The surface this nanobody covers is a largely hydrophobic patch on a response regulator from Telluribacter, formed by a helix near the start of the chain together with a later loop and the beginning of the helix that follows it. All structures and verdicts on binding here are computed predictions, and none has been measured.

The target sequence is: MVKNLLVIDDDNITGLLIKLSVTKHRFADQVTTLTNGKEGIMYFEKLVSHGEGPAPDLIFLDLTMPVMDGWDFLEDYSRRFEFLFPQTSICLLSAAVFPQQQRRASAYSSIVAFLSKPIRISEIEVLKKHESLKHHFAMPATVDYAVPSSIDYSSQSPAPARLAAY

The starting nanobody is: QLQLVESGGGLVQAGGSMRLSCAASRNVDNYLVGWHRQAPGKQRELVAFIQGSDTEYADSVKGRFTISRDNTKNTVYLQMNSLKVEDTAVYYCAAYDLSYLQSYWGQGTQVTVSS

Co-folded model of the target and the binder:
Amino acid sequence: MVKNLLVIDDDNITGLLIKLSVTKHRFADQVTTLTNGKEGIMYFEKLVSHGEGPAPDLIFLDLTMPVMDGWDFLEDYSRRFEFLFPQTSICLLSAAVFPQQQRRASAYSSIVAFLSKPIRISEIEVLKKHESLKHHFAMPATVDYAVPSSIDYSSQSPAPARLAAY
Amino acid sequence: QLQLVESGGGLVQAGGSMRLSCAASRNVDNYLVGWHRQAPGKQRELVAFIQGSDTEYADSVKGRFTISRDNTKNTVYLQMNSLKVEDTAVYYCAAYDLSYLQSYWGQGTQVTVSS
Repeated sequence: MVKNLLVIDDDNITGLLIKLSVTKHRFADQVTTLTNGKEGIMYFEKLVSHGEGPAPDLIFLDLTMPVMDGWDFLEDYSRRFEFLFPQTSICLLSAAVFPQQQRRASAYSSIVAFLSKPIRISEIEVLKKHESLKHHFAMPATVDYAVPSSIDYSSQSPAPARLAAY
Repeated sequence: QLQLVESGGGLVQAGGSMRLSCAASRNVDNYLVGWHRQAPGKQRELVAFIQGSDTEYADSVKGRFTISRDNTKNTVYLQMNSLKVEDTAVYYCAAYDLSYLQSYWGQGTQVTVSS
């Protein structure tokens, strides 16, 4: 699973829902929640300057926030931190996802997805298949239900994990 | 739509006890159900939540508050003991659908602890 997830969203209930849901579904291990882009920048400043906090594997970034919005965060992040954290991927969250915003997002190589709120756990689970993230998700010997069973011949040696006997 | 109705709030002396109830319009076994509170001028904060037999509490209420449920009545309770003036708040019941990342909220019940 993703080891360190960072959620940047000014709605603390959204942050709580994401944290509870990704933990329940074993998508992420540690979840840190922040409430604006300035807190996001300070997180990376402290990480670089003092080694405080873990480097995130994935960021869920809301675009509409007070103080410093998600686009403002992306501009600062891409200039100051992105090259230091090539392992960090970004998933954008927005109330609506328009083609112009998608084109703007395509300028950032760290962005792996752009999801419309309210998001579903099924949309988050699709991220497991992304080339930048799939290495966080092991074979399903320990997670019986979450394996996307493509026709990639995974049925040969280990059968897809059955429902755990519990 | 899931509906939640809180009851049991009111005025209580410090050191006293009170029990809040959250009645759901349908079965909530598949939801994470919790209590939040909001004091004047403060952000809403999590107090306790229950899912199945698993319970969690804010540090400020551990040992004093107990969350429980009665599945036959679709009702979640918050037993509040050893109440303090700082427990004064509007208490909200919430149910969380973690598959759709949706929350459902009651209208809140006022709890006032006088010294």

Residues are numbered sequentially along each chain, without an antibody scheme. At the start, the binder's CDR3 loop makes most of the contacts, through Tyr96, Leu98, Ser99, Tyr100 and Leu101, with Leu32 of CDR1 and Trp105 of the framework alongside. Each design is made from, and compared with, the best one so far, called the parent.

The first design changes Leu98 to Tyr and Gln102 to Val, both in CDR3. Leu98 lies against the target's Leu20, Ser21 and Lys24, with a backbone hydrogen bond to Ser21, while Gln102 grazes target Leu17. The pair scores below the parent and is dropped. The variant cannot be placed reliably on the target; a tyrosine ring may be too bulky for the leucine's site, but either change could be responsible.

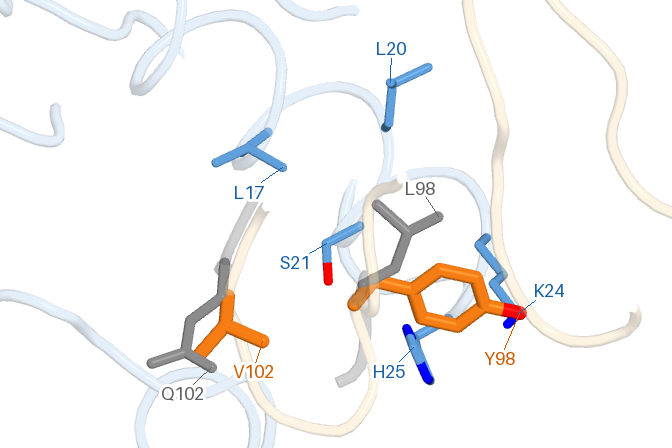
Leu98 to Tyr and Gln102 to Val are laid onto the parent's pose, with old side chains gray, new ones orange and target Leu17, Leu20, Ser21, Lys24 and His25 blue. Only one of the repeated predictions is pictured each time, with dashes for its possible hydrogen bonds; the description keeps to bonds found in a majority of the models.

The second design changes Leu32 to Ile in CDR1 and Gln51 to Glu in CDR2. Leu32 rests on target Leu20, and Gln51 only just reaches target Lys24. The modelled interaction gets much stronger, and this design becomes the parent. Glu51 forms a salt bridge with Lys24, while Ile32 touches Leu20 only lightly. Elsewhere, binder Tyr96 gains contact with target Leu16 and Leu20, and binder Leu101 loses its packing against target Arg120. Pairing a carboxylate with the positive lysine is the likeliest source of the gain, though the two changes are not tested apart.

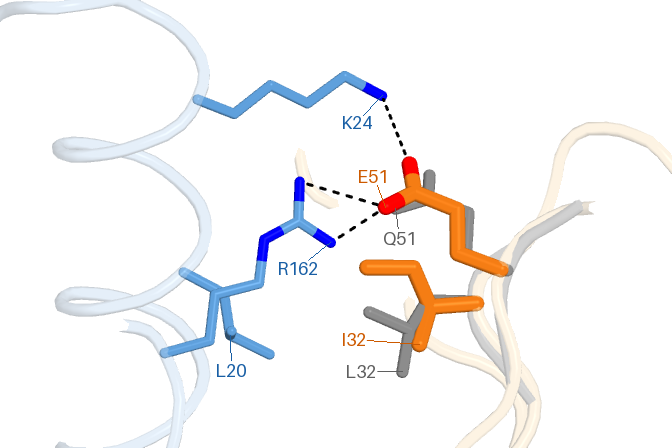
Gln51 to Glu and Leu32 to Ile appear near target Leu20, Lys24 and Arg162, with the old binder laid onto the new pose.

Next come Tyr57 to Phe in CDR2 and Leu98 to Ala. Tyr57 brushes Leu163 in the target's tail, and Leu98 still sits against target Leu20, Ser21 and Lys24. This design underperforms badly in silico, and no dependable complex emerges. Alanine is probably too short to cover the stretch of helix that leucine buries.

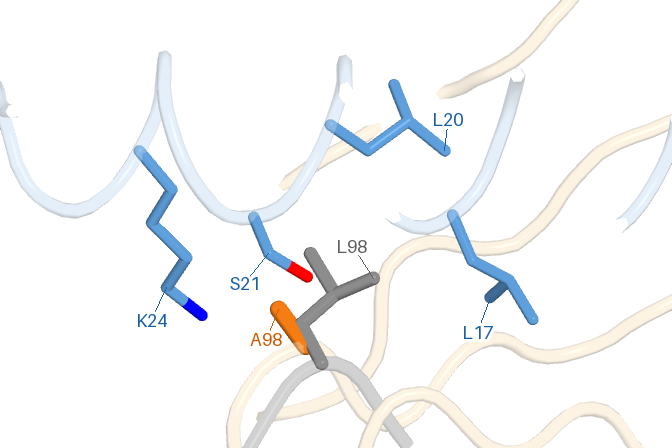
Leu98 to Ala is shown with target Leu17, Leu20, Ser21 and Lys24.

The fourth design changes Glu51 to Gln and Tyr100 to Glu. Glu51 pairs with target Lys24, and Tyr100 lies along target Arg120. The combination is predicted to be very harmful, leaving the binder's position uncertain. A glutamate beside an arginine looks attractive on paper, but any such pairing apparently fails to make up for losing both the aromatic ring and the charge at position 51.

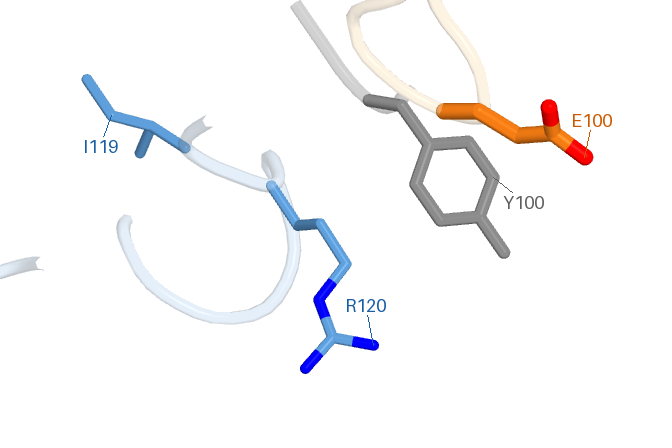
Tyr100 to Glu is laid onto the parent's pose beside target Ile119 and Arg120.

Another design combines Glu51 to Trp with Leu101 to Gln. Glu51 is the partner of target Lys24, and Leu101 nestles among target Leu17, Ile18, Ser21, Ile119 and Ile121. The result scores far below the parent, with no trustworthy placement. A polar amide should be costly to bury in so greasy a pocket, although the lost salt bridge may matter too.

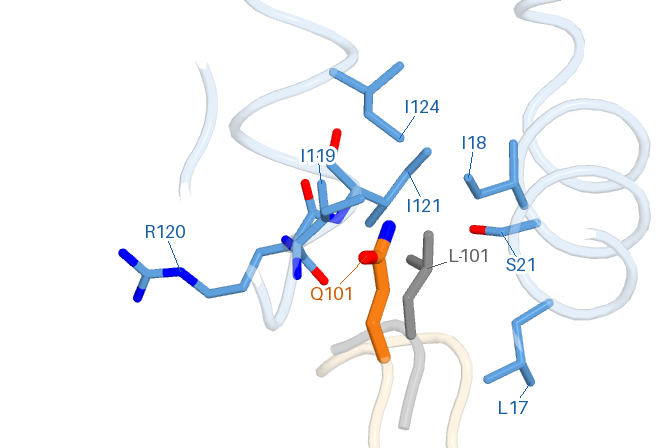
Leu101 to Gln is laid onto the parent's pose among target Leu17, Ile18, Ser21, Ile119, Ile121 and Ile124.

The sixth design makes a single change, Leu98 to Phe, at the position facing target Leu20, Ser21 and Lys24. The modelled interaction gets much weaker. There is no reliable complex to inspect, but here the loss belongs to one position. Phenylalanine is also hydrophobic, so the site seems to select for size and shape, preferring a branched chain to a broad, flat ring.

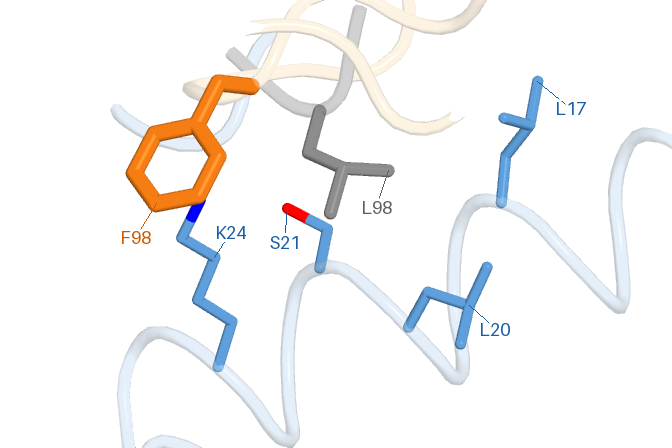
Leu98 to Phe is laid onto the parent's pose against target Leu17, Leu20, Ser21 and Lys24.

Ala58 to Phe in CDR2 is then paired with Leu101 to Tyr. Ala58 has no consistent contact with the target, whereas Leu101 fills the pocket between the target's helix and loop. In silico, the pair falls far short of the parent and finds no settled position. Tyrosine plausibly brings too much bulk, and an unwelcome hydroxyl, to the pocket, though Phe58 may share the blame.

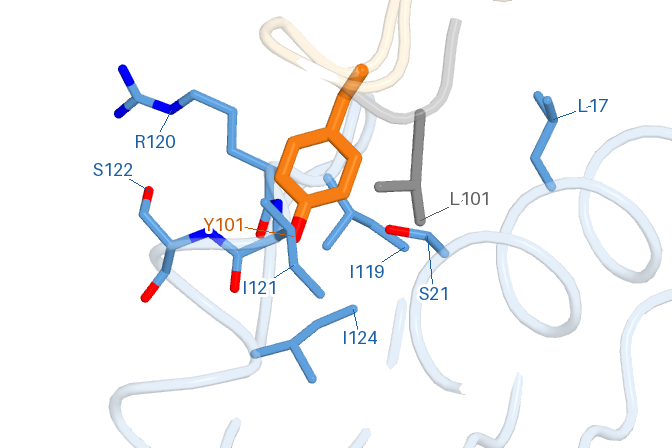
Leu101 to Tyr is laid onto the parent's pose near target Leu17, Ser21, Ile119, Arg120, Ile121 and Ile124.

The eighth design changes Tyr57 to Ile and Tyr96 to Ser. Tyr57 skims target Leu163, while Tyr96 spreads over target Leu16, Leu17 and Leu20. These changes are predicted to be strongly harmful, and the docking becomes uncertain. The likelier cause is at position 96, where a small polar serine cannot stand in for a ring covering a cluster of leucines.

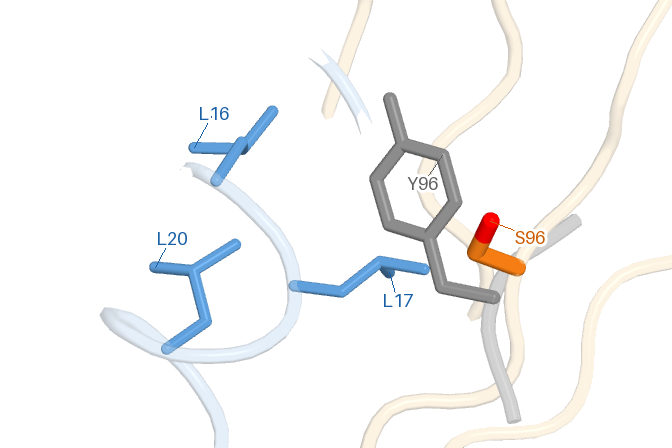
Tyr96 to Ser is shown with target Leu16, Leu17 and Leu20.

Two CDR2 changes follow, Glu51 to Trp and Glu56 to Tyr. Glu51 holds the salt bridge to target Lys24, and Glu56 leans on target Leu163. The design scores far below the parent and yields no credible arrangement of the two proteins. Tryptophan removes the charge facing the lysine and adds considerable bulk, which could explain the loss, but its effect is not separated from that of Tyr56.

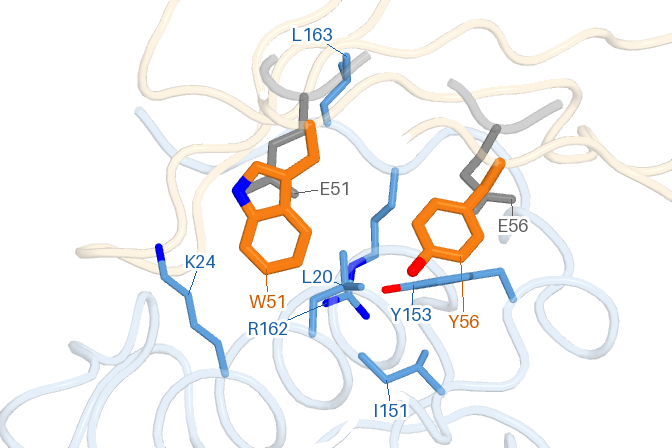
Glu51 to Trp and Glu56 to Tyr are shown with target Leu20, Lys24, Ile151, Tyr153, Arg162 and Leu163.

The tenth design changes only Glu56 to Phe, beside target Leu163. It is predicted to be harmless, scoring about level with the parent, and is not kept. The ring contacts Leu163, Ala164 and Tyr166 of the target, so touching more of the tail does not necessarily help. Tolerance of an aromatic residue here also points toward Trp51 as the main problem in the previous design.

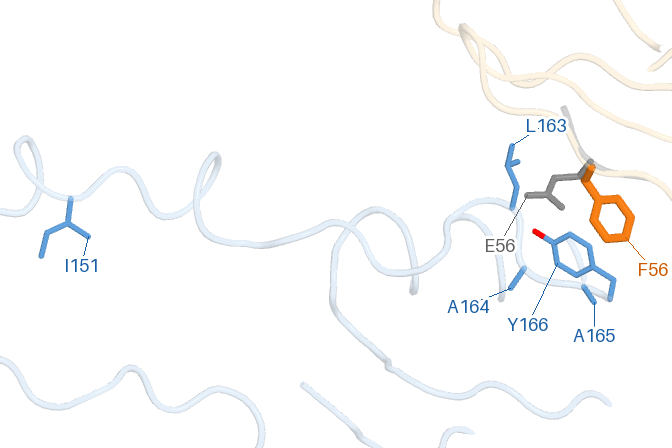
Glu56 to Phe is shown with target Ile151, Leu163, Ala164, Ala165 and Tyr166.

The next design joins Glu51 to Gln with Leu98 to Phe, altering both the partner of target Lys24 and the leucine that lies on the same helix. The modelled interaction weakens sharply, and the binder has no well-defined place. Phe98 causes a large loss by itself, so this result says little about Gln51.

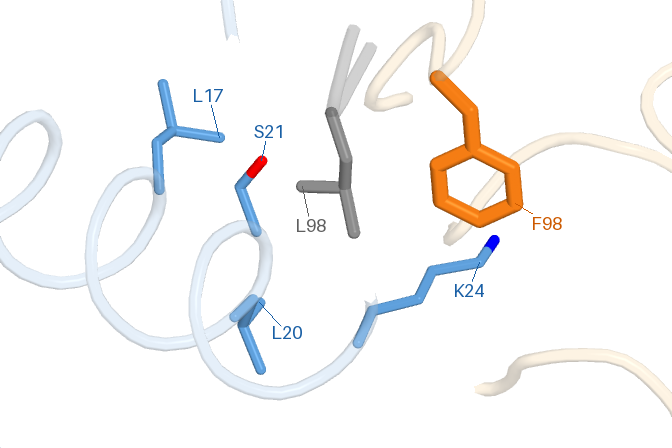
Leu98 to Phe is overlaid on the parent's pose, with target Leu17, Leu20, Ser21 and Lys24 around it.

The twelfth design changes Glu51 to Leu and Gln102 to Glu. In the parent, Glu51 pairs with target Lys24, and Gln102 lightly touches target Leu17 and Pro118. The variant underperforms by a wide margin in silico, and its contacts cannot be read with confidence. Leucine cannot form the salt bridge, and Glu102 would put a charge beside nonpolar residues; either could be costly.

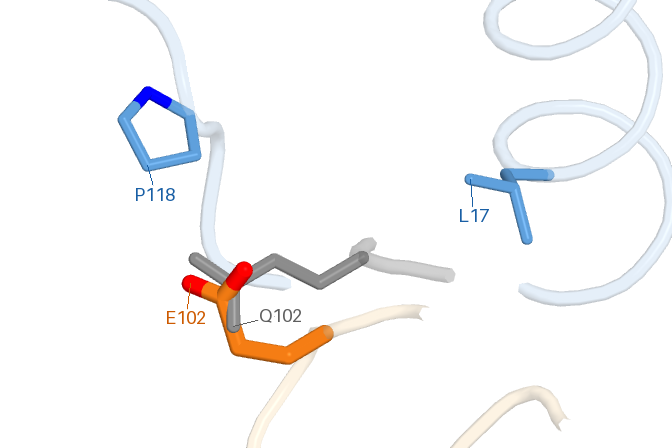
Gln102 to Glu is laid onto the parent's pose next to target Leu17 and Pro118.

Tyr57 to Asp is then tried alone, replacing a ring that makes glancing contact with target Leu163. The predicted interaction is essentially unchanged, and the parent stays. Asp57 has no lasting contact with the target. Since so drastic a swap is tolerated, the earlier losses involving position 57 probably come from the accompanying Ala98 and Ser96.

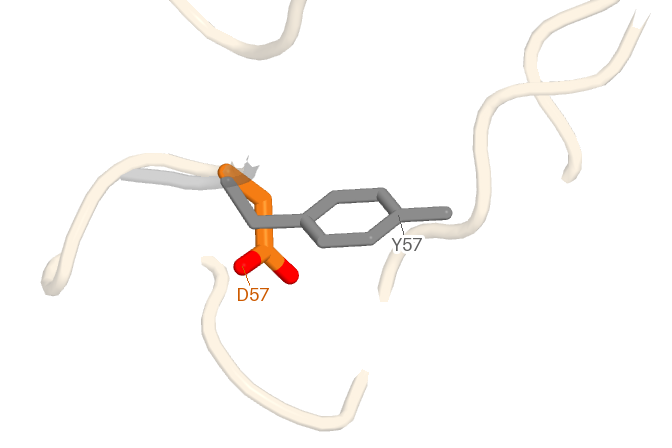
Tyr57 to Asp is shown with no target residue close enough to be drawn.

The fourteenth design changes Ala58 to Val and Ser99 to Ile. Ala58 makes no regular contact, while the backbone of Ser99 forms a hydrogen bond with the backbone of target Ile121. This design outperforms the parent in silico, and both changes are carried forward. Ile99 keeps the hydrogen bond, and Val58 just reaches target Leu163 and Tyr166. A hydrophobic side chain beside Ile121 is a reasonable explanation, but neither change can be credited alone.

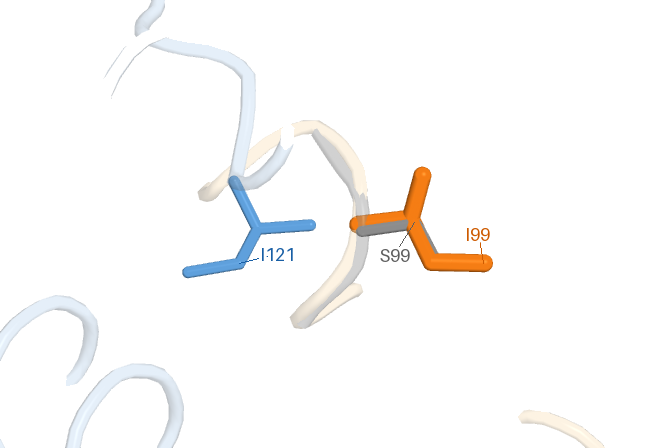
Ser99 to Ile is shown beside target Ile121.

On this new parent, the next design changes Ser103 to Ala in CDR3, where the serine grazes target Ile13 and Leu17. The change is predicted to be helpful and is kept. Alanine makes the same light contacts, and binder Leu46 loses its packing against target Tyr166, so the contacts do not explain the gain. Removing a hydroxyl from nonpolar surroundings is one possible reason.

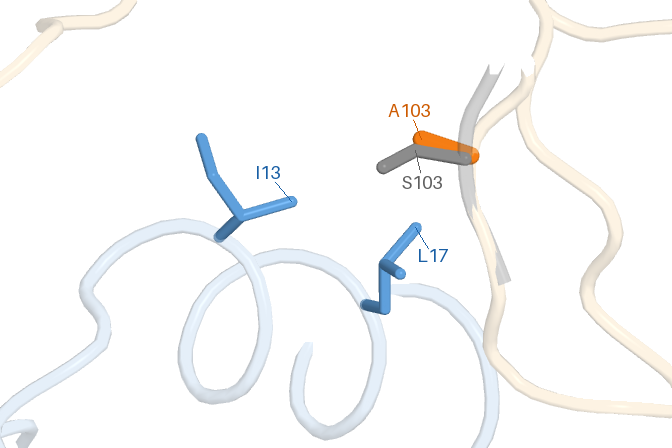
Ser103 to Ala is shown with target Ile13 and Leu17.

The sixteenth design changes Tyr57 to Met, at a position with no persistent target contact in the current parent. It scores about the same and is not adopted. Methionine does not engage the target either, which fits a position outside the working interface.

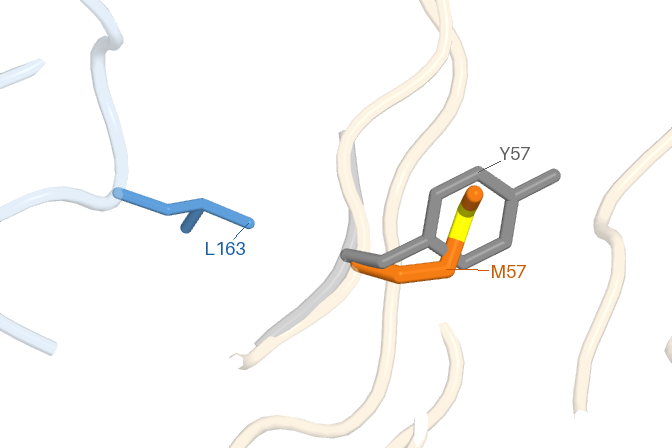
Tyr57 to Met is shown near target Leu163.

The best design overall is the fifteenth, which carries Leu32 to Ile, Gln51 to Glu, Ala58 to Val, Ser99 to Ile and Ser103 to Ala. It scores far above the start, and its interface is predicted with confidence.

Its sequence is: QLQLVESGGGLVQAGGSMRLSCAASRNVDNYIVGWHRQAPGKQRELVAFIEGSDTEYVDSVKGRFTISRDNTKNTVYLQMNSLKVEDTAVYYCAAYDLIYLQAYWGQGTQVTVSS

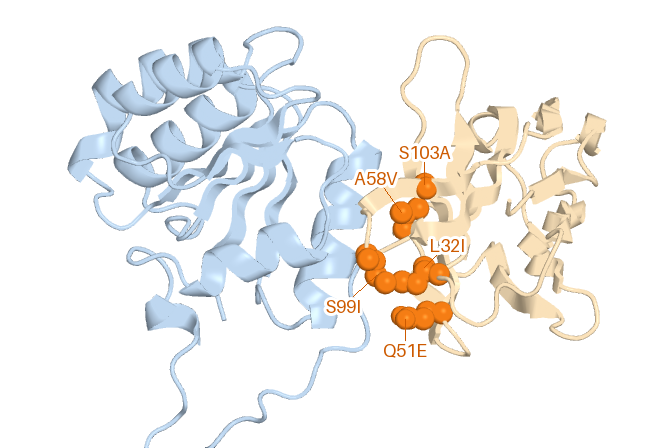
The whole final complex is shown with the target pale blue, the binder pale orange and the side chains that differ from the start as orange spheres.

Against this target, the predictions favor a closely fitted hydrophobic CDR3. Binder Leu98 suits the helix at target Leu20 and Ser21, binder Leu101 fills the pocket lined by target Leu17, Ile18, Ile119 and Ile121, and binder Tyr96 covers target Leu16, Leu17 and Leu20. The evidence is most direct for Leu98, since the other two are changed only alongside other positions. The predictions also favor a small nonpolar residue at 103 and, less directly, an aromatic ring at 100 against target Arg120 and an isoleucine at 99, which in the final model both packs against target Ile121 and hydrogen bonds to its backbone.

Around that core, the favored binder has glutamate at 51 to pair with target Lys24; every design that gives it up scores far lower, though always with a second change present. In the final model, binder Ile32 and Phe49 close around target Leu20, and binder Gln102 rests on target Pro118. The framework contributes as well, with Leu46 on target Leu16, Trp105 on target Ile13, and hydrogen bonds from Gln43 to target Asp10 and Asn12 and from Arg44 to Asn12.

The predictions argue against rings or very small side chains at binder position 98, polar or oversized ones at 101, a small polar residue at 96, and loss of the negative charge at 51. Binder positions 56 and 57, near the target's tail, accept quite different side chains but show no predicted gain from them.